# Design review: a nanobody against a Cryobacterium NTF2 family protein

The target is a nuclear transport factor 2 (NTF2) family protein from Cryobacterium.

Target sequence: MSLTTQSRTLPMAIVTYLERSASAKPASARATFTENAVVVDDGKTYTGEAAIAAWLAGSAAEFEYTTTQLRVEKDETATTVVNRVEGNFPGRSVDLNYRFELDADSGLIQALTISI

Starting nanobody: EVQVVESGGGLVQPGGSLRLSCAASGFISFISGGGMGWYRQAPGNQHERVAIINRGGSTEYPDSVKGRFTISRDNAKNTGYLQMNSLKSEDTAVYYCAALSYSRRIRDYWGQGTQVTVSS

A model of the two together, with the target as the first chain:
């Protein structure tokens, strides 16, 4: 994901997360989270620095797919980036909601929920 | 921990029927978000996909089983099924259920398999 594909209104922690999590070293995205941040990914919860680092590093993907950012939605508490994932998995396409809540003081991610 | 468990295999005569079950536990749900599939493997062969039901409920079958096999799921039990009719000796294999997770890294979770033997 490049800077040219991102909304000009996205907070820096979210931009950095999206870039680093898709990079060759996805664990480097850990720095965009607060120390006690919570990630919920398809219903599974990861809490704190070690769990999130392990989640970012994760096992190799079993399918080949590409990701396209479709839109950004904001409300009073969260920014949601909607990503379309297309590939050789059954169904071939899914839209995933990446819902980010930021800590007001640090600007870092304190909660991320990834879901359909 | 996610666990996918197949059951219902056994020995059956040609022309007979079997119904396989696939129970998922943990964070995986077949009800609203997940897709699932049935695969089989005979000795010396690669896995062959024999049925898919996707997130929206649509199904796909290869020609080798189309019209004989039916995939379904039961939302209340978090369980998928494969109804196998008009069984042939060529259907003899270990049958595996695979449940799809729509996580950051799209992946599937496989059970240990259940043996189906079609023999006179």
């Amino acid at each position: 994901m490049s800077l040219t594909t991102q909304s000009r209104t996205l907070p820096m922690a979210i931009v950095t997360y999206l870039e680093r999590s898709a990079s060759a070293k996805p664990a480097s995205a850990r720095a965009t989270f607060t120390e006690n941040a919570v990630v919920v990914d398809d219903g599974k919860t990861y809490t704190g620095e070690a769990a999130i680092a392990a989640w970012l590093a994760g096992s190799a993907a079993e399918f080949e797919y590409t990701t396209t950012q479709l839109r950004v939605e904001k409300d009073e508490t969260a920014t949601t980036v909607v990503n379309r994932v297309e590939g050789n998995f059954p169904g071939r396409s899914v839209d995933l909601n990446y819902r980010f809540e930021l800590d007001a003081d640090s600007g870092l991610i304190q909660a991320l929920t990834i879901s359909i | 921990e996610v666990q996918v468990v197949e059951s219902g295999g056994g020995l059956v005569q040609p022309g007979g029927s079997l119904r396989l079950s696939c129970a998922a536990s943990g964070f995986i749900s077949f009800i609203s978000g997940g897709g699932m599939g049935w695969y089989r493997q005979a000795p010396g062969n690669q896995h062959e996909r024999v049925a898919i039901i996707n997130r929206g409920g649509s199904t796909e079958y290869p020609d080798s089983v189309k019209g004989r096999f039916t995939i379904s799921r039961d939302n209340a039990k978090n369980t998928g099924y494969l109804q196998m009719n008009s069984l042939k000796s060529e259907d003899t294999a270990v049958y595996y259920c695979a449940a799809l997770s729509y996580s950051r890294r799209i992946r599937d979770y496989w059970g240990q398999g259940t043996q189906v033997t079609v023999s006179s």

The site on the target spans helical residues such as Trp55 and Leu56, strand residues including Asp41, Phe63, Tyr65 and Val94, and loops carrying Asp42, Phe89 and Pro90. The nanobody meets it mainly through CDR3, its third binding loop, with support from CDR2. Numbering is sequential along each chain and follows no antibody scheme.

All structures and outcomes here are computed predictions, and real binding may differ. Each mutant is made from, and compared with, the incumbent: the best design so far, initially the starting nanobody.

## 1. Aspartate in place of Phe27

Note on aspartate in place of Phe27: it greatly weakens predicted affinity. This CDR1 phenylalanine only grazes target Asp42 and Gly43, yet the mutant has no reliable pose. Repulsion from target Asp42 is a plausible cause.

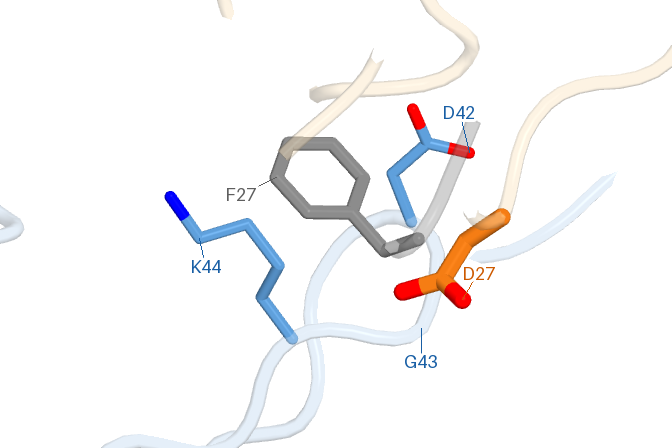
Aspartate in place of Phe27 near target Asp42, Gly43 and Lys44, with the old side chain gray, the new one orange and target residues blue. Throughout, dashed lines are the polar contacts of just the one model drawn; only those that persist from model to model count as bonds in the text.

## 2. Arginine in place of Ile106

According to the model, arginine in place of Ile106 likely diminishes binding sharply. The CDR3 isoleucine rests against target Phe63, Tyr65 and Phe89, and its backbone hydrogen-bonds to that tyrosine. The mutant cannot be placed confidently, suggesting that a long, charged chain suits this aromatic patch poorly.

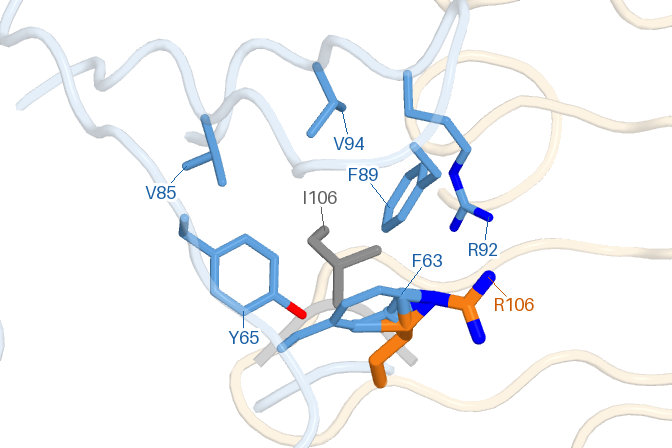
Arginine in place of Ile106, with target Phe63, Tyr65 and Phe89.

## 3. Threonine in place of Ile28, aspartate in place of Asn54

Threonine in place of Ile28 with aspartate in place of Asn54 weakens predicted binding. Ile28 in CDR1 has no persistent contact, and Asn54 in CDR2 merely brushes target Gly91. The mutant's pose is uncertain, and these sparse contacts do not explain the loss.

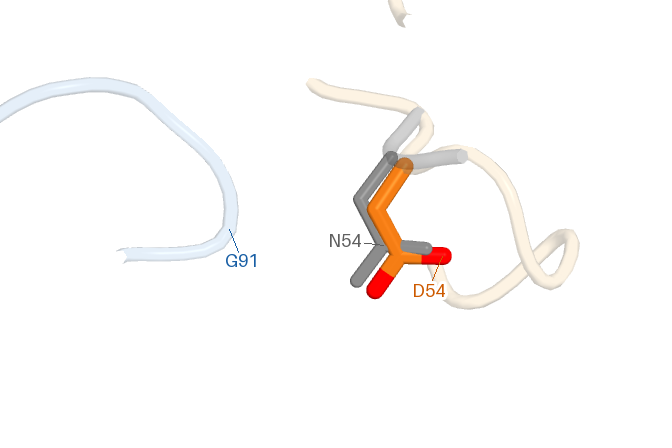
Aspartate in place of Asn54, overlaid on the incumbent's pose beside target Gly91.

## 4. Aspartate in place of Ile106

With aspartate in place of Ile106, the complex is expected to form less readily. Isoleucine's packing against target Phe63, Tyr65 and Phe89 gives way to an unsettled pose. Both charges fare poorly here, arginine more so, which points to a need for nonpolar surface.

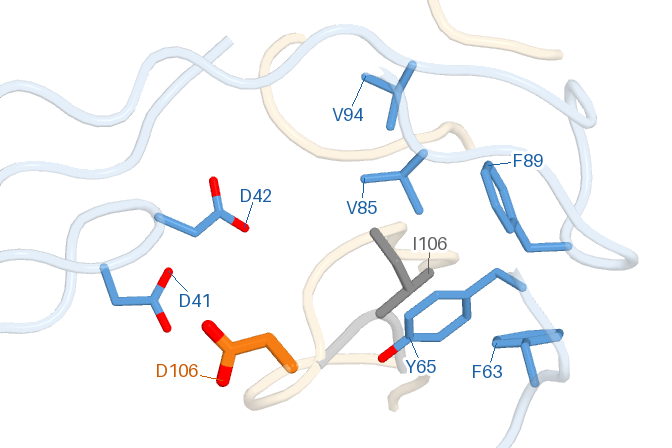
Aspartate in place of Ile106, overlaid on the incumbent's pose with target Phe63, Tyr65 and Phe89.

## 5. Phenylalanine in place of Ile52, asparagine in place of Ser103

Note on phenylalanine in place of Ile52 with asparagine in place of Ser103: predicted affinity falls steeply. Ile52 in CDR2 leans on target Pro90, while Ser103 in CDR3 skims target Asp41, Asp42 and Leu96. No dependable pose emerges, and either larger side chain could be crowding the interface.

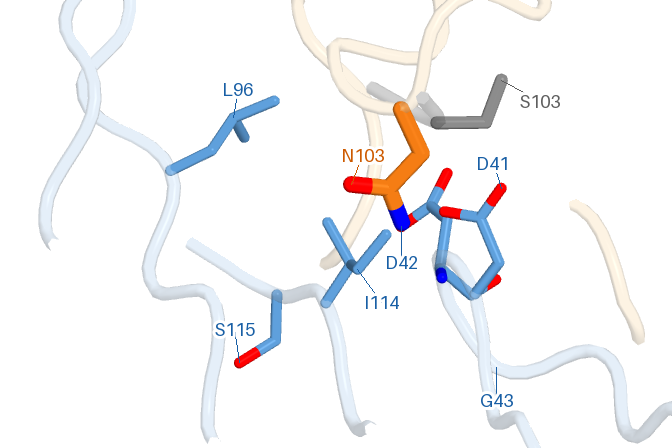
Asparagine in place of Ser103, overlaid on the incumbent's pose with target Asp41, Asp42 and Leu96.

## 6. Asparagine in place of Arg55, arginine in place of Ser103

The model suggests that asparagine in place of Arg55 with arginine in place of Ser103 greatly diminishes binding. Arg55 in CDR2 lies against target Ile116, whereas the mutant's contacts are uncertain. Lost packing or added bulk at 103 could be responsible; the target's nearby aspartates do not appear to compensate.

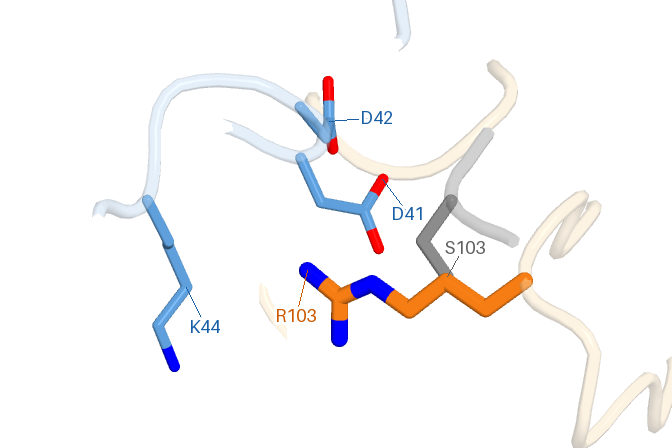
Arginine in place of Ser103, with target Asp41, Asp42 and Lys44.

## 7. Tyrosine in place of Phe27, histidine in place of Ser103

Tyrosine in place of Phe27 with histidine in place of Ser103 severely weakens modelled binding. Both original residues lightly touch target Asp42, and the mutant finds no convincing placement. Bulk at 103 is again a suspect, though the mutations are not separated.

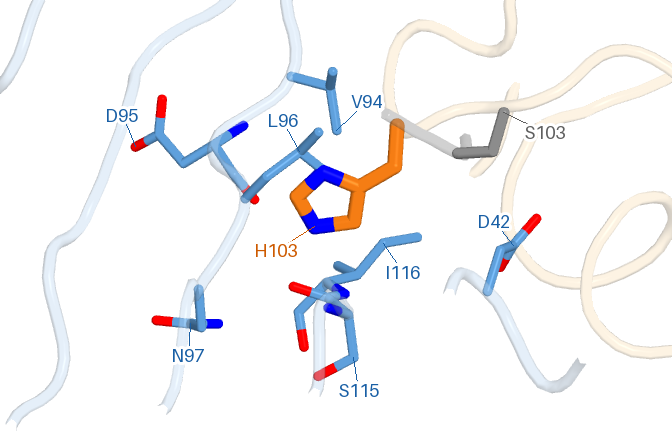
Histidine in place of Ser103, overlaid on the incumbent's pose with target Asp42, Val94 and Leu96.

## 8. Aspartate in place of Arg105

With aspartate in place of Arg105, the complex is predicted to form less readily. This CDR3 arginine hydrogen-bonds to the backbone of target Leu56, Ala57 and Ser59, where a helix ends. Aspartate cannot donate such bonds to carbonyl oxygens, which may explain the mutant's uncertain pose.

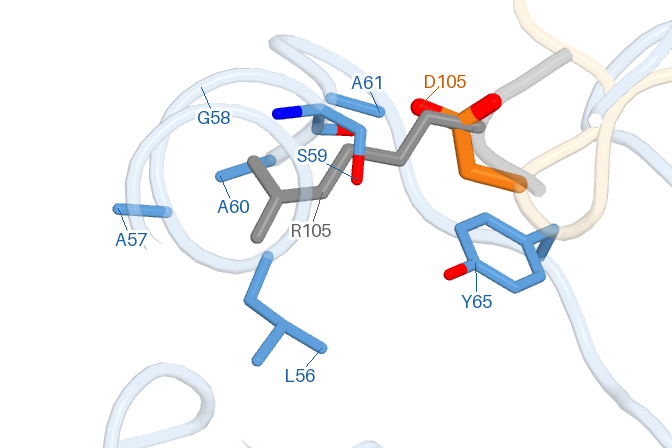
Aspartate in place of Arg105, with target Leu56, Ala57, Gly58 and Ser59.

## 9. Phenylalanine in place of Ser103

Note on phenylalanine in place of Ser103: it greatly weakens computed affinity. Serine's light contacts with target Asp41, Asp42 and Leu96 give way to no trustworthy pose. This mutation isolates position 103 and suggests there is little room around it.

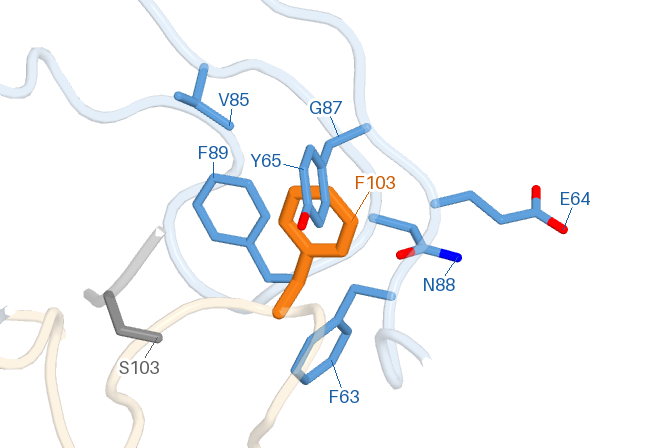
Phenylalanine in place of Ser103, overlaid on the incumbent's pose with target Phe63, Tyr65 and Phe89.

## 10. Histidine in place of Tyr102, leucine in place of Arg107

By the model's account, histidine in place of Tyr102 with leucine in place of Arg107 likely diminishes binding severely. In CDR3, Tyr102 packs against target Phe89, Val94 and Ile116, while Arg107 grazes target Glu62 and Phe63. The mutant lacks a reliable pose. A smaller, more polar ring may pack poorly, but either mutation could contribute.

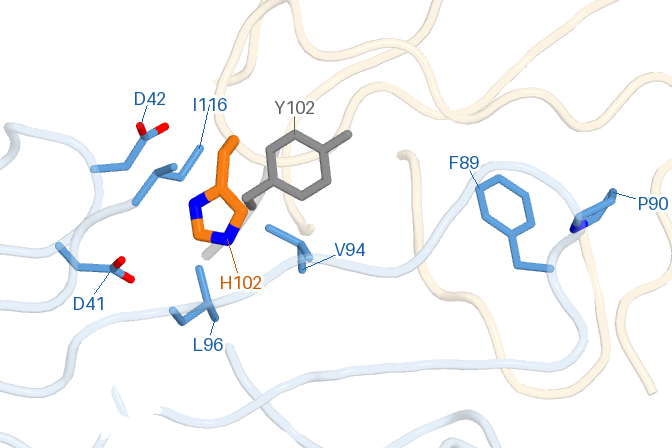
Histidine in place of Tyr102, with target Phe89, Val94 and Ile116.

## 11. Tryptophan in place of Glu60, leucine in place of Tyr102

Tryptophan in place of Glu60 with leucine in place of Tyr102 sharply weakens predicted binding. The mutations remove both the CDR2 carboxylate that forms a salt bridge with target Arg92 and the aromatic ring at 102. Either loss might account for the poorly defined complex.

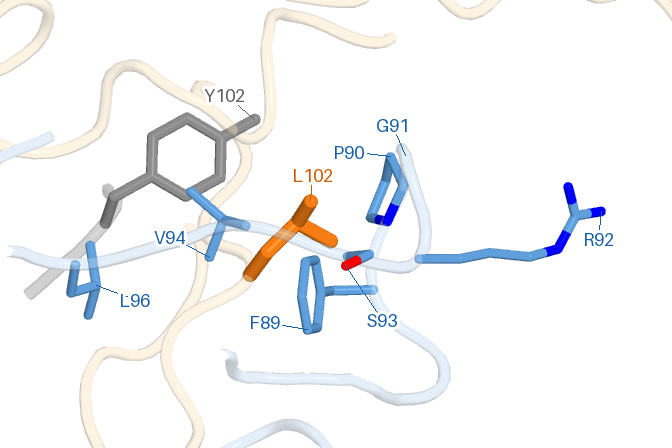
Leucine in place of Tyr102, overlaid on the incumbent's pose with target Phe89, Arg92 and Val94.

## 12. Glycine in place of Ser103

With glycine in place of Ser103, the complex is expected to form more readily, and this mutant becomes the incumbent. Glycine keeps the light contacts with target Asp41, Asp42 and Leu96 and also brushes Ile114. Elsewhere, binder Ser29 gains a hydrogen bond to target Asp42, while binder Leu100 loses its packing against target Phe89. Without a side chain here, the loop may settle more comfortably.

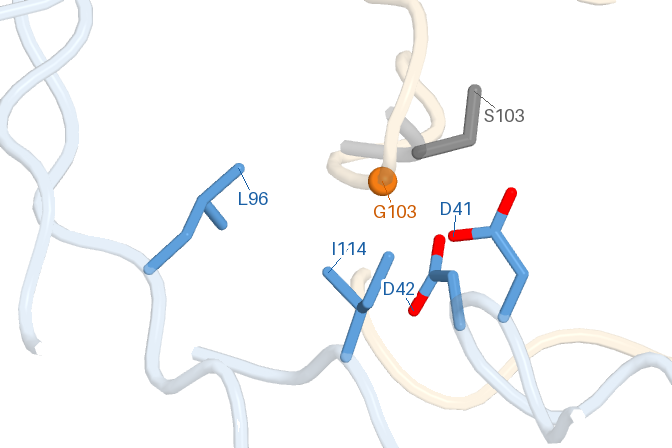
Glycine in place of Ser103, with target Asp41, Asp42, Leu96 and Ile114.

## 13. Threonine in place of Ser29

Note on threonine in place of Ser29: it leaves predicted affinity about as is, so serine stays. This CDR1 position loses its hydrogen bond to target Asp42 and keeps no steady contact. Binder Phe27 now packs against that aspartate, perhaps offsetting the loss.

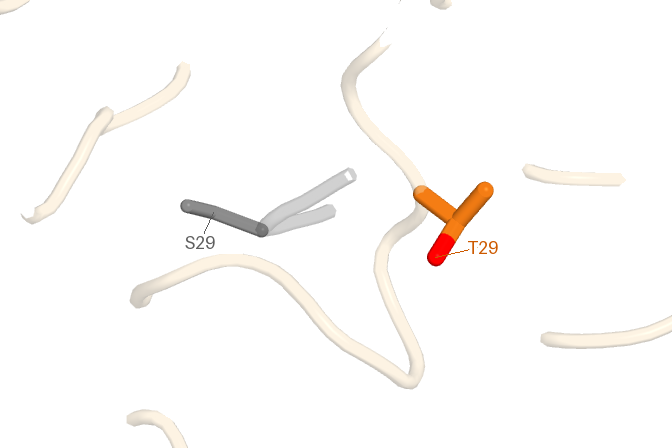
Threonine in place of Ser29, with the incumbent overlaid on the mutant's pose and no target residue near enough to draw.

## 14. Glutamate in place of Arg107

According to the model, glutamate in place of Arg107 likely diminishes binding greatly. The arginine only skims target Ala61 and Phe63, yet the mutant cannot be placed reliably. Charge may be the cause, since binder Asp108 already sits near target Glu62 and another acid could add repulsion.

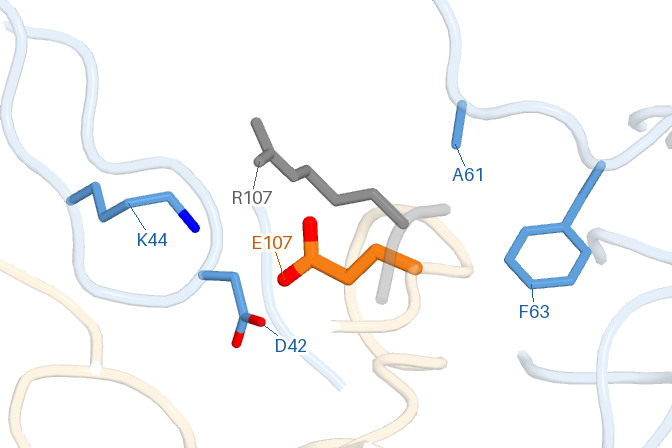
Glutamate in place of Arg107, overlaid on the incumbent's pose with target Ala61 and Phe63.

## 15. Phenylalanine in place of Tyr102

Phenylalanine in place of Tyr102 has essentially no effect on predicted binding, and tyrosine stays. The backbone hydrogen bond to target Asp42 and the packing against Phe89, Val94 and Ile116 persist, although binder Arg105 loses its bond to the backbone of target Leu56. The hydroxyl appears dispensable.

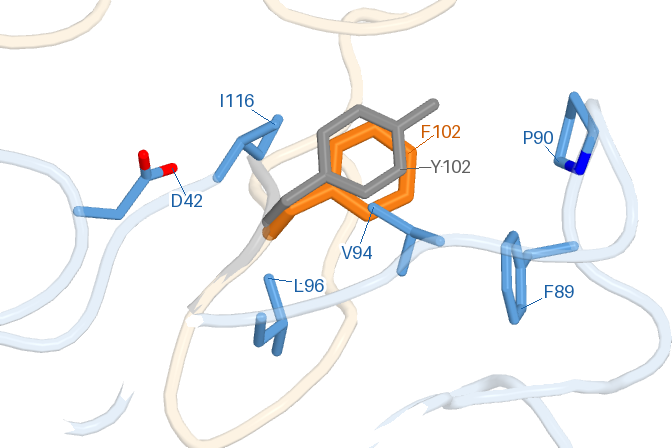
Phenylalanine in place of Tyr102, with target Asp42, Phe89, Val94 and Ile116.

## 16. Isoleucine in place of Gly103

With isoleucine in place of Gly103, the modelled complex forms far less readily. Glycine fits beside target Asp41, Asp42, Leu96 and Ile114, whereas isoleucine yields no credible pose. Despite the hydrophobic neighbors, a branched side chain probably takes too much space.

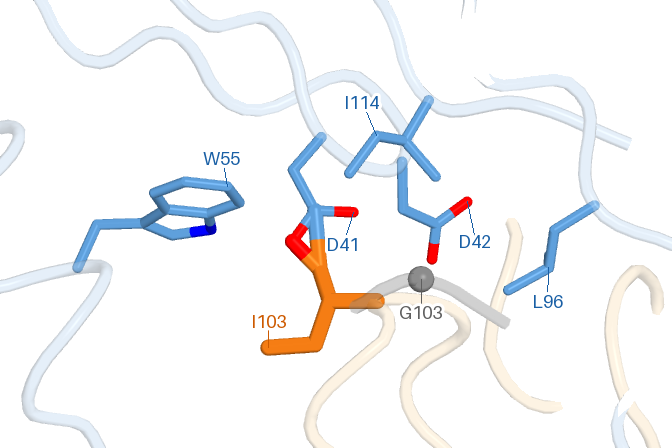
Isoleucine in place of Gly103, with target Asp41, Trp55, Leu96 and Ile114.

## 17. Arginine in place of Tyr102

Note on arginine in place of Tyr102: it severely weakens expected affinity. The ring that covers target Phe89, Val94 and Ile116 is gone, and the pose becomes uncertain. Since phenylalanine is tolerated, this surface seems to prefer an uncharged aromatic partner.

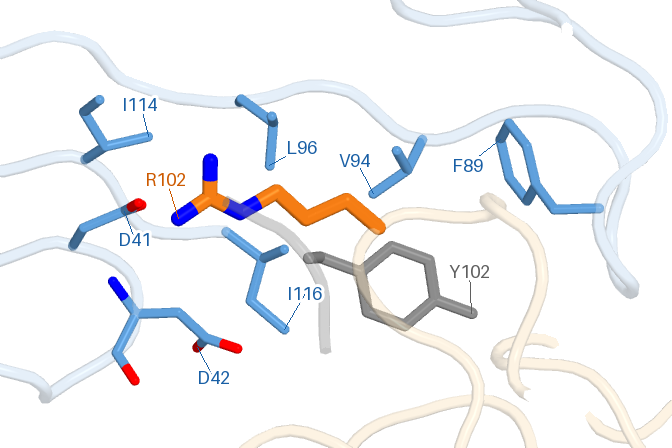
Arginine in place of Tyr102, overlaid on the incumbent's pose with target Phe89, Val94 and Ile116.

## 18. Threonine in place of Ile28, tryptophan in place of Arg104

The model indicates that threonine in place of Ile28 with tryptophan in place of Arg104 likely enhances binding, and both mutations join the incumbent. In CDR3, Arg104 hydrogen-bonds to the backbone of target Ser21 and Leu56 and packs against Trp55 and Leu56. Tryptophan gives up those bonds but extends the packing to target Ser21, Pro26 and Tyr98, while the binder's backbone bond to target Asp41 remains. Its broad ring plausibly fills this largely nonpolar pocket better.

Position 28, previously without a steady contact, now forms a backbone-to-backbone hydrogen bond with target Asp42 and also bonds to the backbone of Gly43. Neither mutation can be credited alone.

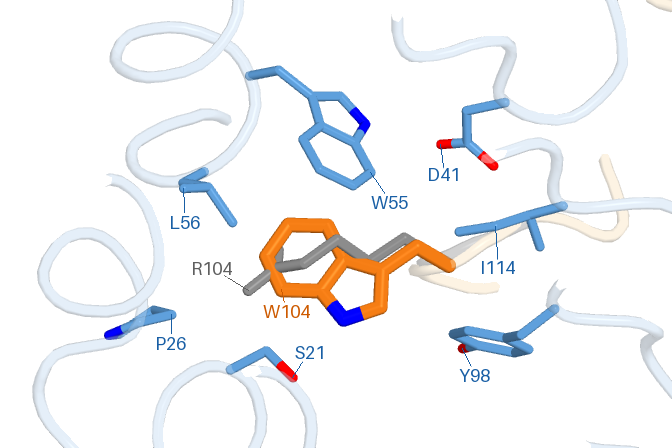
Tryptophan in place of Arg104, with target Ser21, Pro26, Trp55, Leu56 and Tyr98.

## 19. Alanine in place of Thr28

Alanine in place of Thr28 improves predicted binding and is kept. The bond to target Gly43 disappears, but alanine retains the backbone pairing with target Asp42 and now packs against it. The threonine hydroxyl seems unnecessary, and a smaller side chain may fit more snugly.

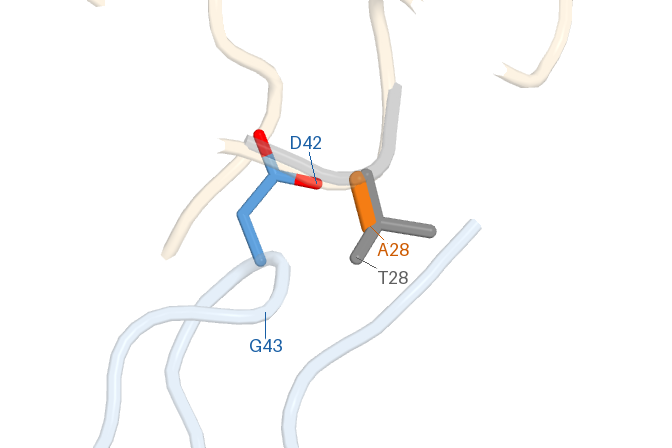
Alanine in place of Thr28, with target Asp42 and Gly43.

## The best design and what the target wants

Mutant 19 is the best overall and is predicted to bind far better than the start. It carries alanine in place of Ile28, glycine in place of Ser103 and tryptophan in place of Arg104.

Final sequence: EVQVVESGGGLVQPGGSLRLSCAASGFASFISGGGMGWYRQAPGNQHERVAIINRGGSTEYPDSVKGRFTISRDNAKNTGYLQMNSLKSEDTAVYYCAALSYGWRIRDYWGQGTQVTVSS

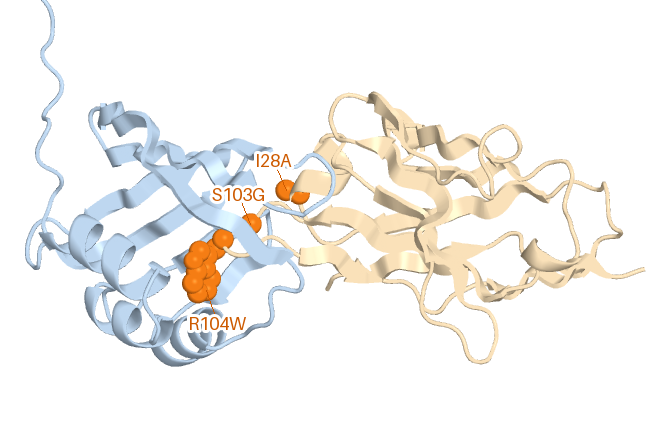
The whole final complex, with the target pale blue, the binder pale orange and the mutated positions Ala28, Gly103 and Trp104 as orange spheres.

The predictions favor an interface carried by CDR3. They favor tyrosine or phenylalanine at binder position 102, against target Val94 and Ile116, and glycine at 103. Tryptophan at 104 suits the pocket around target Trp55 and Tyr98, though it is tested only alongside another mutation. Position 105 appears to want a hydrogen-bond donor such as arginine for the target's helix end, and 106 a nonpolar side chain such as isoleucine among target Phe63, Tyr65, Val85 and Phe89.

Around this core, the predictions favor a small residue at binder position 28, with CDR1 hydrogen-bonding to target Asp42. CDR2 adds contacts with target Pro90, Gly91 and Ile116, whose individual value is untested. The predictions argue against bulk at binder position 103, either charge at 106, arginine at 102, and acidic side chains at 27, 105 or 107. Light contact does not make a position free to change, as 27, 103 and 107 all show.